Designing a nanobody against a Ktedonobacterales winged helix DNA-binding protein

How do you cover a mostly helical surface where acidic and basic side chains sit right beside hydrophobic ones? That is the problem posed by this site on a winged helix DNA-binding protein from Ktedonobacterales. Burying the nonpolar patches is favorable, but it also strips water from nearby charges, which then need partners.

Target sequence: MQLAEQIRYLMLAVQREGNRYFNDALRPLDLTAAQAEVLRVLQEYQPISLGELGNLLVCEHGSPSRLVNGLVTMGLVERVTSKRDGRYVTLTLTELGKERAEVVVQIEAKMDEQIMELIEHASIEPLLEVFWRYIEDRPSGLALARRTKWHVPHRDAAHKEASHAD

Starting nanobody (VHH): QVQLQESGGGLVQPGGSLRLSCAASGRTISRDDMSWFRQAPGKEREFVAVAIGRDGDTFYADSVQGRFTVSRDDAKNTVYLQMNSLKPEDTAVYYCAINVKLSPGDYRFYWGQGTQVTVSA

Co-folded model of the target and the binder:
Amino acid sequence: MQLAEQIRYLMLAVQREGNRYFNDALRPLDLTAAQAEVLRVLQEYQPISLGELGNLLVCEHGSPSRLVNGLVTMGLVERVTSKRDGRYVTLTLTELGKERAEVVVQIEAKMDEQIMELIEHASIEPLLEVFWRYIEDRPSGLALARRTKWHVPHRDAAHKEASHAD
Amino acid sequence: QVQLQESGGGLVQPGGSLRLSCAASGRTISRDDMSWFRQAPGKEREFVAVAIGRDGDTFYADSVQGRFTVSRDDAKNTVYLQMNSLKPEDTAVYYCAINVKLSPGDYRFYWGQGTQVTVSA
């Protein structure tokens, strides 16, 4: 099996197993992984518009409007409209939404501990650099880069050197 | 209509312990998610702990992990927060809250009235 094929199948398997674990942990809360991401993004960035939310989401595979409508119906998110411009709407968590976001933090923390156990003493920085090179100009990479708490490794320096002819 | 009444608050020295109780009336709470929040003066209300009714899992804020334990006694229709190794930073009004699932995707969230916990020398 060629190395590129191995990487492709391992990435697929890791994503699928991680997603299965996360969705299973969220099931007692009646949340999907996409809904959990919205709660976490709002926890950090609210109040924000639907468009701003869409630019920050990694797990969303469609219009965030339908996803947000579901969360409003569940009582986790509320819309706040401007009296001066009824078309300007921002999104915030309700008190129940805040509670659910905090539970998601703890589920994520347990998953992160398991990931760190798997890594142990491995040098992970070269792998992170490869991951960033793959996604940096793709929708998911752009969404991650927009998050203000994300530290992007020195990929910009390495990327600029590798593509300095541009 | 569910009503929640907290008790067990008071003054305690750093390193001490308290157990808060939240007695529910108007509803059997054995299948509901029961939460504790706290609010220090001038701060927003923050999550402390939750006991999930469906499978009994518990979750805690990082600031209290390992020191606080949430539990329930279904026979008494009561949820507890055991607080050990108390710190001055734990000083707050503590609120019990209940997440009532009326139907899939239809939830109601109700608050108790709060009980004061003060940790000082």

Numbering is sequential along each chain and follows no antibody scheme. All structures and binding outcomes here are computed, and none has been measured. Each variant is made from the running best, initially the starting nanobody, and compared with it.

1. Per the model, F59->M probably impairs recognition of the target severely. In the binder's CDR2, F59 rests against target V103, Q106 and I107 along one helix, whereas the methionine variant has no reliable bound position. Methionine is also hydrophobic, so the broad, rigid ring may be what suits this patch.

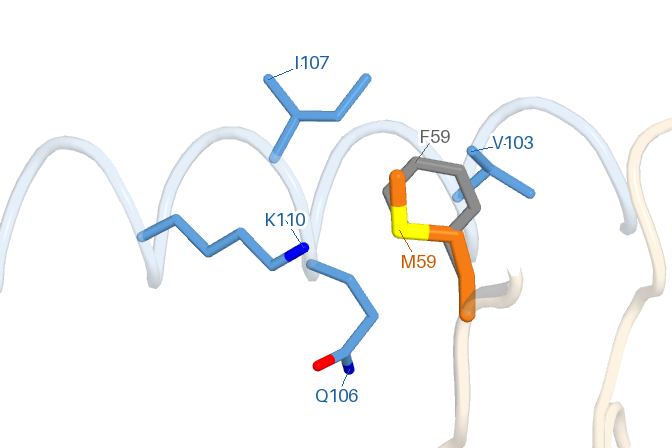
F59->M beside target V103, Q106, I107 and K110, with the old side chain gray, the new one orange and target residues blue. Each close-up shows one of several predicted models, with close polar atoms joined by dashes; some don't hold up in repeat predictions, and the text doesn't count them.

2. A change is made to CDR1: D33->N. The predicted outcome is a steep decline in binding. Binder D33 forms a salt bridge with target R100, and with asparagine the model cannot place the nanobody confidently. The amide keeps roughly the same shape without the charge, which points to the ion pair as the important feature.

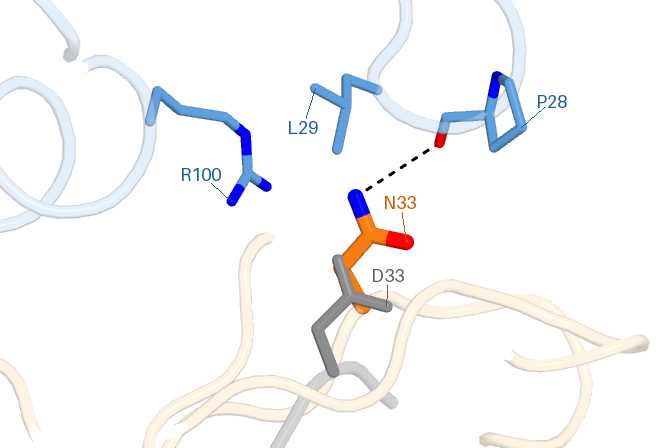
D33->N with target P28, L29 and R100.

3. Seemingly, the Y107->F variant has a lower predicted affinity than the running best. The CDR3 tyrosine lies against target D30 and L96 and hydrogen bonds to D30. Phenylalanine lacks the hydroxyl, so it plausibly leaves that carboxylate short of a partner, although the variant's binding geometry is too uncertain to confirm this.

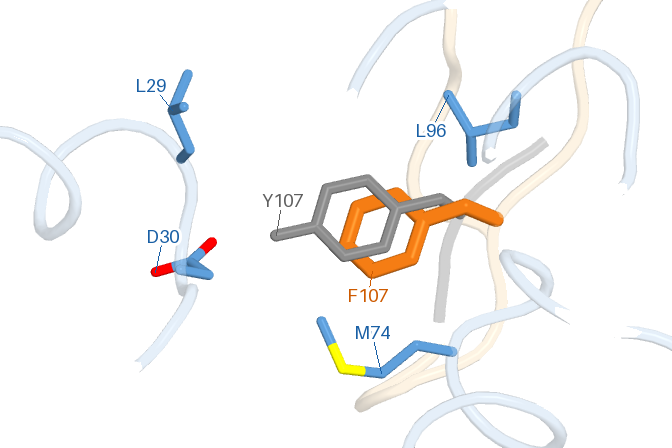
Y107->F overlaid on the earlier pose, with target L29, D30, M74 and L96.

4. D55->N/K101->R: a better binder by prediction, and the new running best. In CDR2, N55 sits against target P28 as the aspartate did, and in CDR3, R101 preserves the salt bridge to target D30. Removing a negative charge near this acidic loop could help, as could arginine's broader hydrogen bonding group, but the unchanged contacts do not reveal which mutation matters.

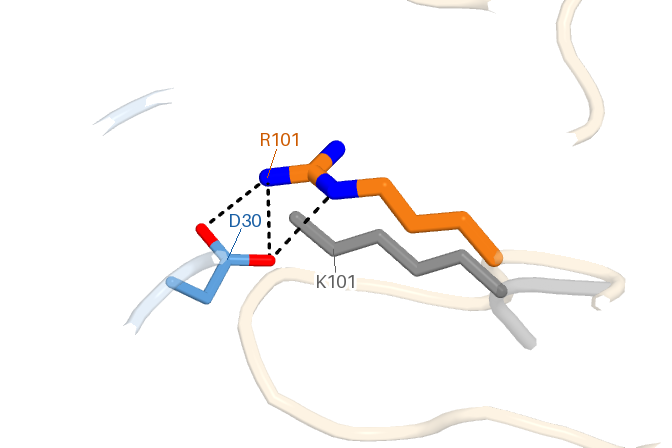
K101->R with target D30.

5. According to the model, N55->L probably weakens recognition a great deal. Binder N55 contacts target P28, and leucine gives no dependable complex. Both aspartate and asparagine are accommodated here, so this CDR2 position may need a small polar residue for loop shape or solvation, even next to a nonpolar proline.

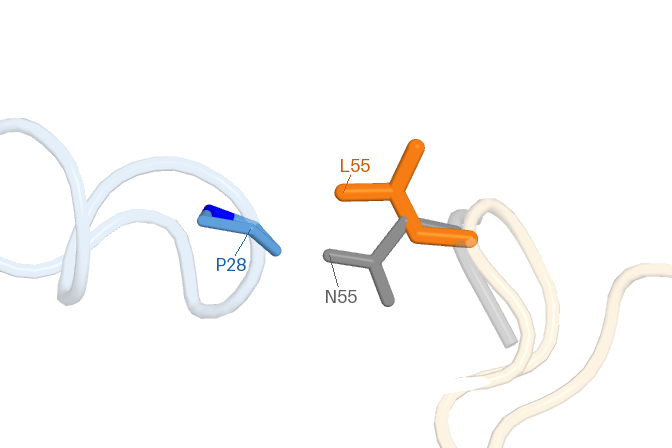
N55->L overlaid on the earlier pose, with target P28.

6. The binder receives G105->R, and the computed outcome is an improvement that is carried forward. The CDR3 glycine only grazes target D30 and M74, while arginine brushes target G70, T73 and M74. Such light contacts do not really explain the gain, though extra positive charge near the target's D30 might contribute.

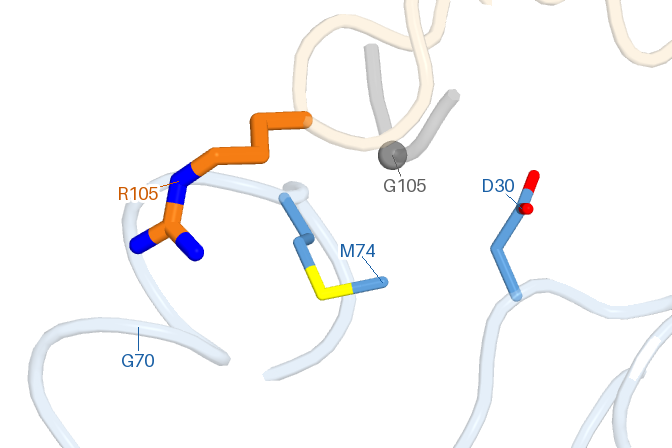
G105->R with target D30, G70 and M74.

7. The D33->T/S35->D variant's modelled affinity appears far lower than that of the running best. Beforehand, binder D33 pairs with target R100 and S35 just reaches target E99; afterward, no convincing complex emerges. These CDR1 mutations remove a salt bridge and introduce an acid near a glutamate, and either could be costly.

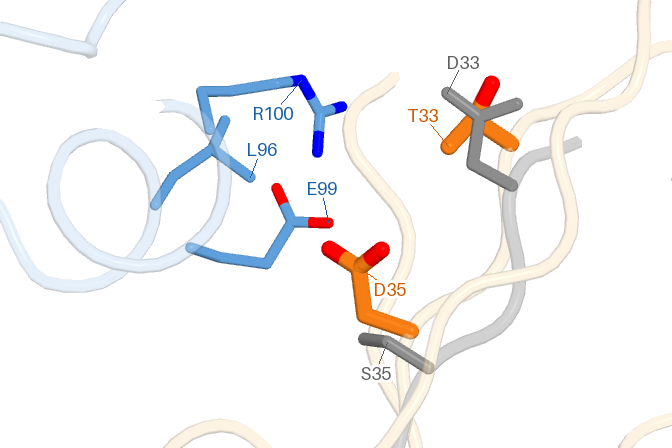
D33->T/S35->D with target L96, E99 and R100.

8. V50->G/P104->V: a much worse binder in the prediction. V50 in CDR2 lightly touches target E99 and V103, and P104 in CDR3 leans on target D30. The variant cannot be placed with confidence. Glycine removes a side chain and losing proline frees the backbone, so both loops may loosen, but the effects cannot be separated.

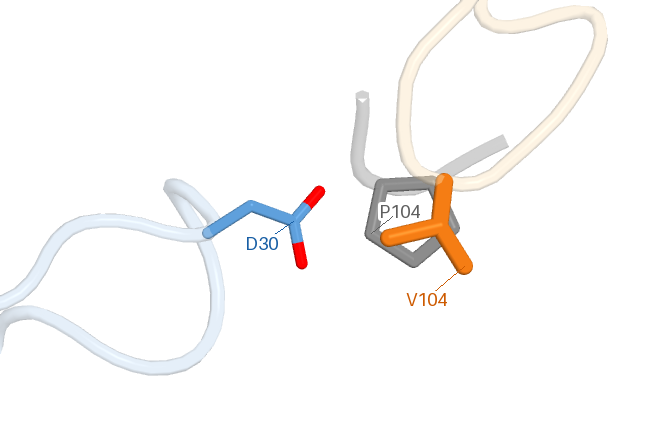
P104->V with target D30.

9. Per the model, P104->D probably damages recognition badly. The binder's proline contacts target D30, and the aspartate variant has no trustworthy pose. Repulsion between the two carboxylates is a reasonable guess, while a lost constraint on CDR3 would also fit the preceding valine variant.

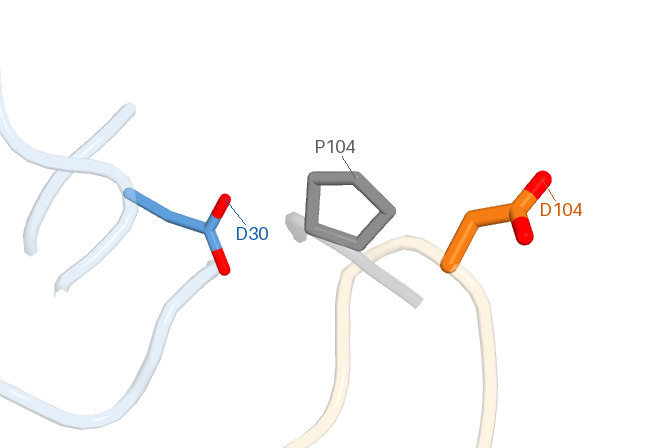
P104->D overlaid on the earlier pose, with target D30.

10. Two mutations are made together, S35->A/N99->Y, with essentially no change in predicted binding, so neither is kept. Binder A35 gives up a faint contact with target E99. In CDR3, Y99 retains the contact with target L96 and adds a hydrogen bond to the target backbone at M74. Framework E44 and R45 gain salt bridges to target K98 and E95, but binder Y107 loses its hydrogen bond to D30 and its contact with L96, and binder F109 leaves E95. The gains and losses seem to cancel.

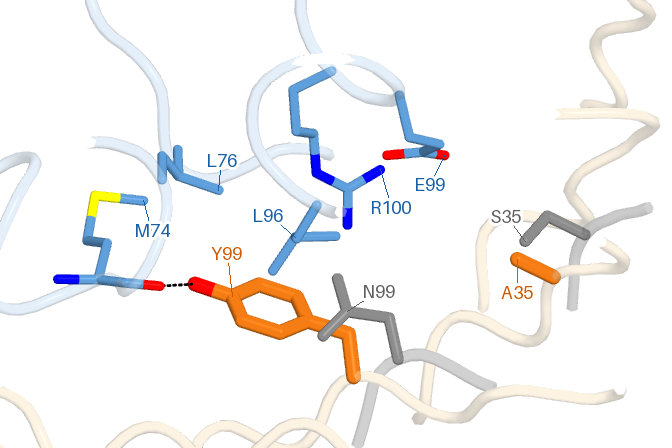
S35->A/N99->Y with target M74, L76, L96, E99 and R100.

11. With R54->D, computed affinity seems lower than that of the running best. This CDR2 arginine hydrogen bonds to the target backbone at R27 and P28, lies against P28 and forms a salt bridge with D30. Aspartate hardly reaches P28 and carries the same charge as D30. New contacts elsewhere, including binder S35 and V50 with target E99, apparently fail to compensate.

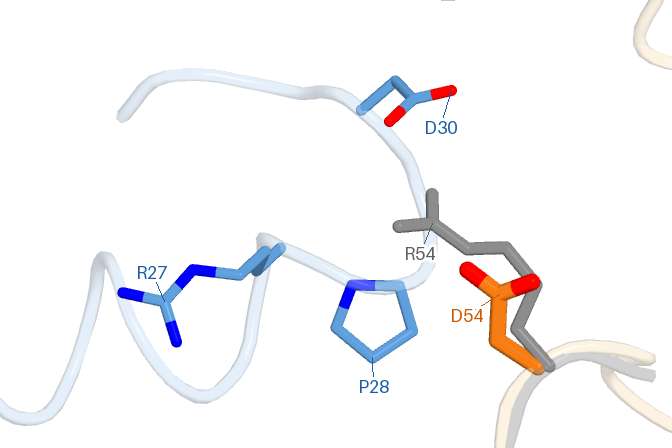
R54->D with target R27, P28 and D30.

12. D33->Y/P104->T: a far poorer predicted binder. The original residues engage target R100 and D30, respectively, and their replacements leave the binding mode unresolved. The result agrees with earlier losses at both positions, without showing how much each mutation costs.

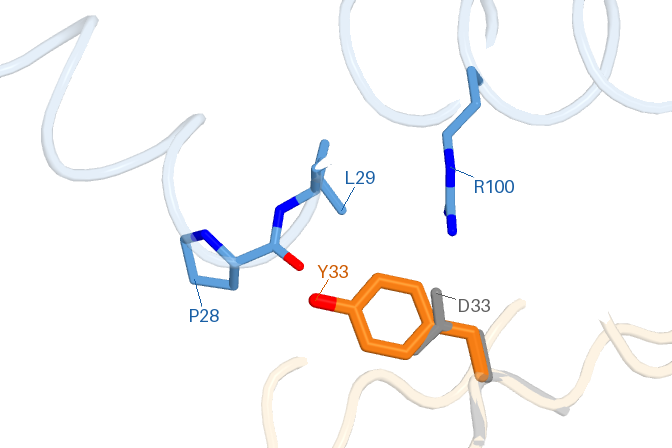
D33->Y overlaid on the earlier pose, with target P28, L29 and R100.

13. The model suggests that R54->A/R101->K probably impairs recognition. Binder A54 still touches target P28 but loses the backbone hydrogen bonds and the salt bridge to target D30, while binder K101 keeps its own bridge to D30. Variant 11 makes the loss of R54 a likely contributor, though the return to lysine may matter too.

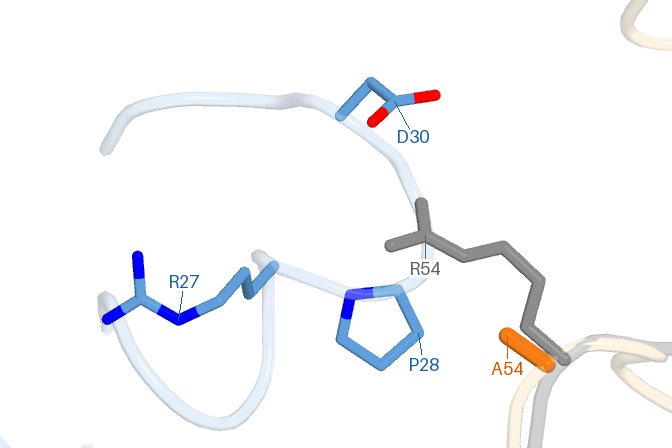
R54->A with target R27, P28 and D30.

14. A change is made to CDR3: Y107->R. Predicted binding improves, and this becomes the running best. Arginine replaces tyrosine's hydrogen bond to target D30 with a salt bridge, hydrogen bonds to the target backbone at P28, and lies along target L29 and L96. An aliphatic stem with a charged tip seems to suit this mixed surface, despite the nearby positive charge of target R100. Elsewhere, binder V50 settles against target V103, binder N99 trades target L96 for a hydrogen bond to E99, and binder Y60 loses its backbone hydrogen bond to target Q106.

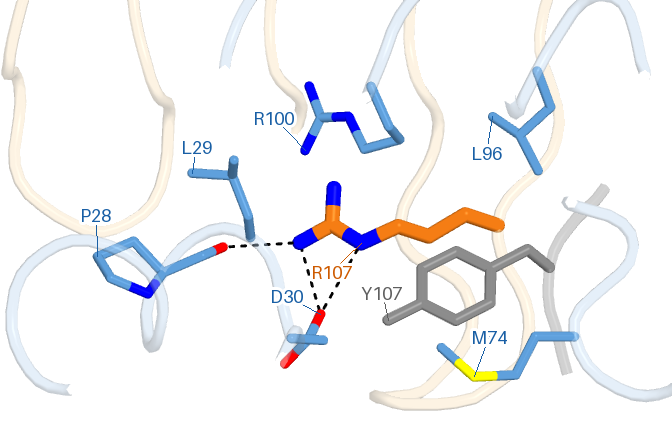
Y107->R with target P28, L29, D30, M74, L96 and R100.

15. Seemingly, M34->L/R107->Y leaves predicted affinity far below that of the running best. The restored tyrosine contacts and hydrogen bonds to target D30, but lacks arginine's salt bridge and its contacts with target P28, L29 and L96. That fits the preceding result. Position 34 in CDR1 makes no steady target contact as either residue, although leucine could add an indirect cost.

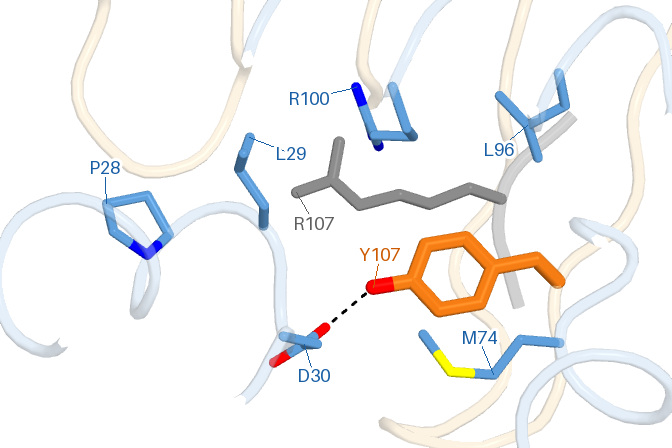
R107->Y with target P28, L29, D30, M74, L96 and R100.

16. F59->I/R105->M: a much weaker binder, as modelled. In the running best, F59 covers target Q106 and I107, and R105 now rests on target M74. The variant yields no credible bound arrangement. As in variant 1, a nonaromatic side chain may be a poor substitute for the ring, but the loss of R105 could share the blame.

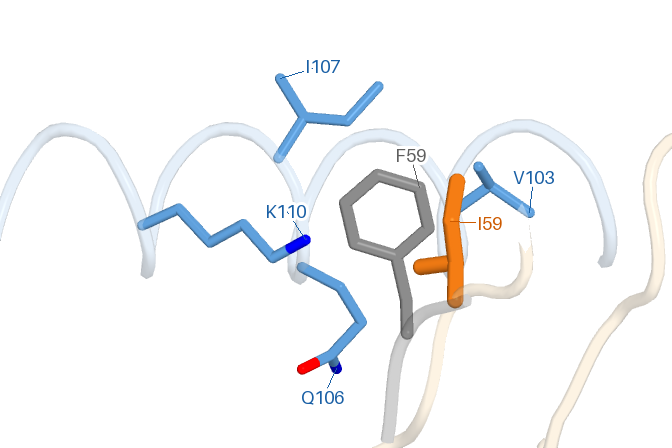
F59->I with target V103, Q106, I107 and K110.

17. Per the model, N99->Y probably reduces recognition sharply. Tyrosine exchanges the hydrogen bond to target E99 for contact with target L96. Binder S35 and I52 gain contacts, but V50, P104 and R105 lose their packing against target V103, D30 and M74, and binder R101 approaches the like charge of target R100. The bulky ring may shift the interface. It is tolerated in variant 10, alongside binder A35 and Y107, so its effect appears to depend on its neighbors.

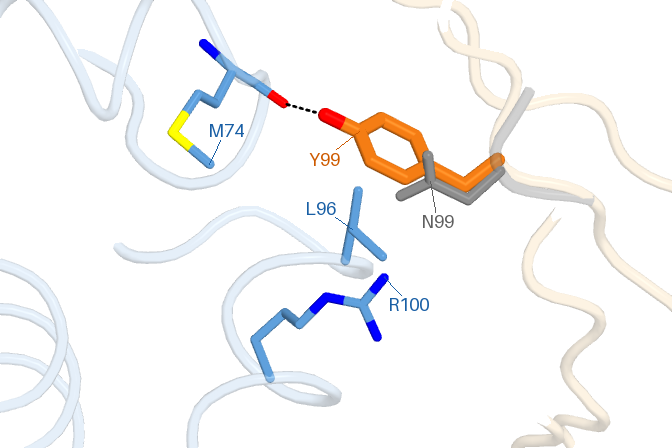
N99->Y with target M74, L96 and R100, the old binder overlaid on the new pose.

18. The binder receives R101->Y, and the computed outcome is a large decline in binding. Arginine's salt bridge to target D30 gives way to a glancing contact. Binder N99 returns from target E99 to L96, while binder V50 and P104 lose their packing. Since lysine and arginine both form the bridge, positive charge is probably what this position needs.

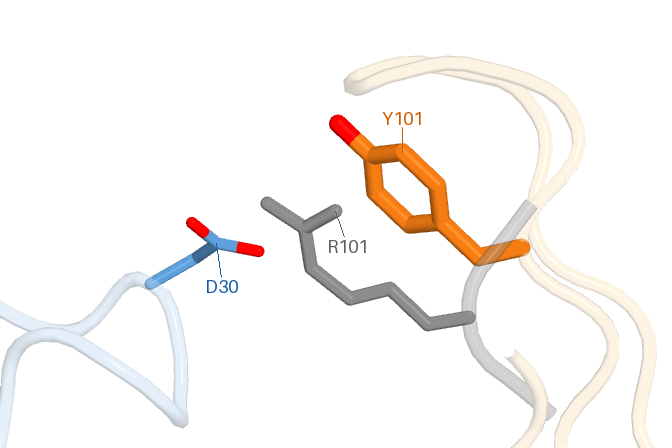
R101->Y with target D30.

The best design overall is variant 14, which carries D55->N/K101->R/G105->R/Y107->R. It is predicted to bind far better than the starting nanobody, with moderate confidence in the modelled interface.

Final sequence: QVQLQESGGGLVQPGGSLRLSCAASGRTISRDDMSWFRQAPGKEREFVAVAIGRNGDTFYADSVQGRFTVSRDDAKNTVYLQMNSLKPEDTAVYYCAINVRLSPRDRRFYWGQGTQVTVSA

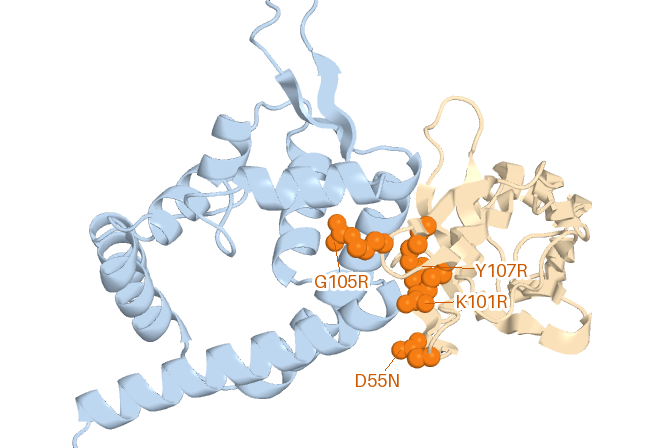
The whole final complex, with the target pale blue, the binder pale orange and side chains that differ from the start as orange spheres.

So what does this target want? The predictions favor a cluster of positive side chains around target D30, supplied by binder R54, R101 and R107. Arginine seems especially apt at 54 and 107, where it also reaches the target backbone and nonpolar neighbors. Charge matching is local, however, and target R100 calls for an acid at binder position 33. Along the target helix, the favored design has aromatic F59 against Q106 and I107, with further contacts from binder F37, F47, F109 and W111, which remain untested.

The predictions also favor a small polar residue at binder position 55, proline at 104 and arginine over glycine at 105, with asparagine the safer choice at 99. They argue against neutralizing binder D33, replacing the F59 ring with a nonaromatic side chain, removing the positive partners of target D30, or placing acids beside it.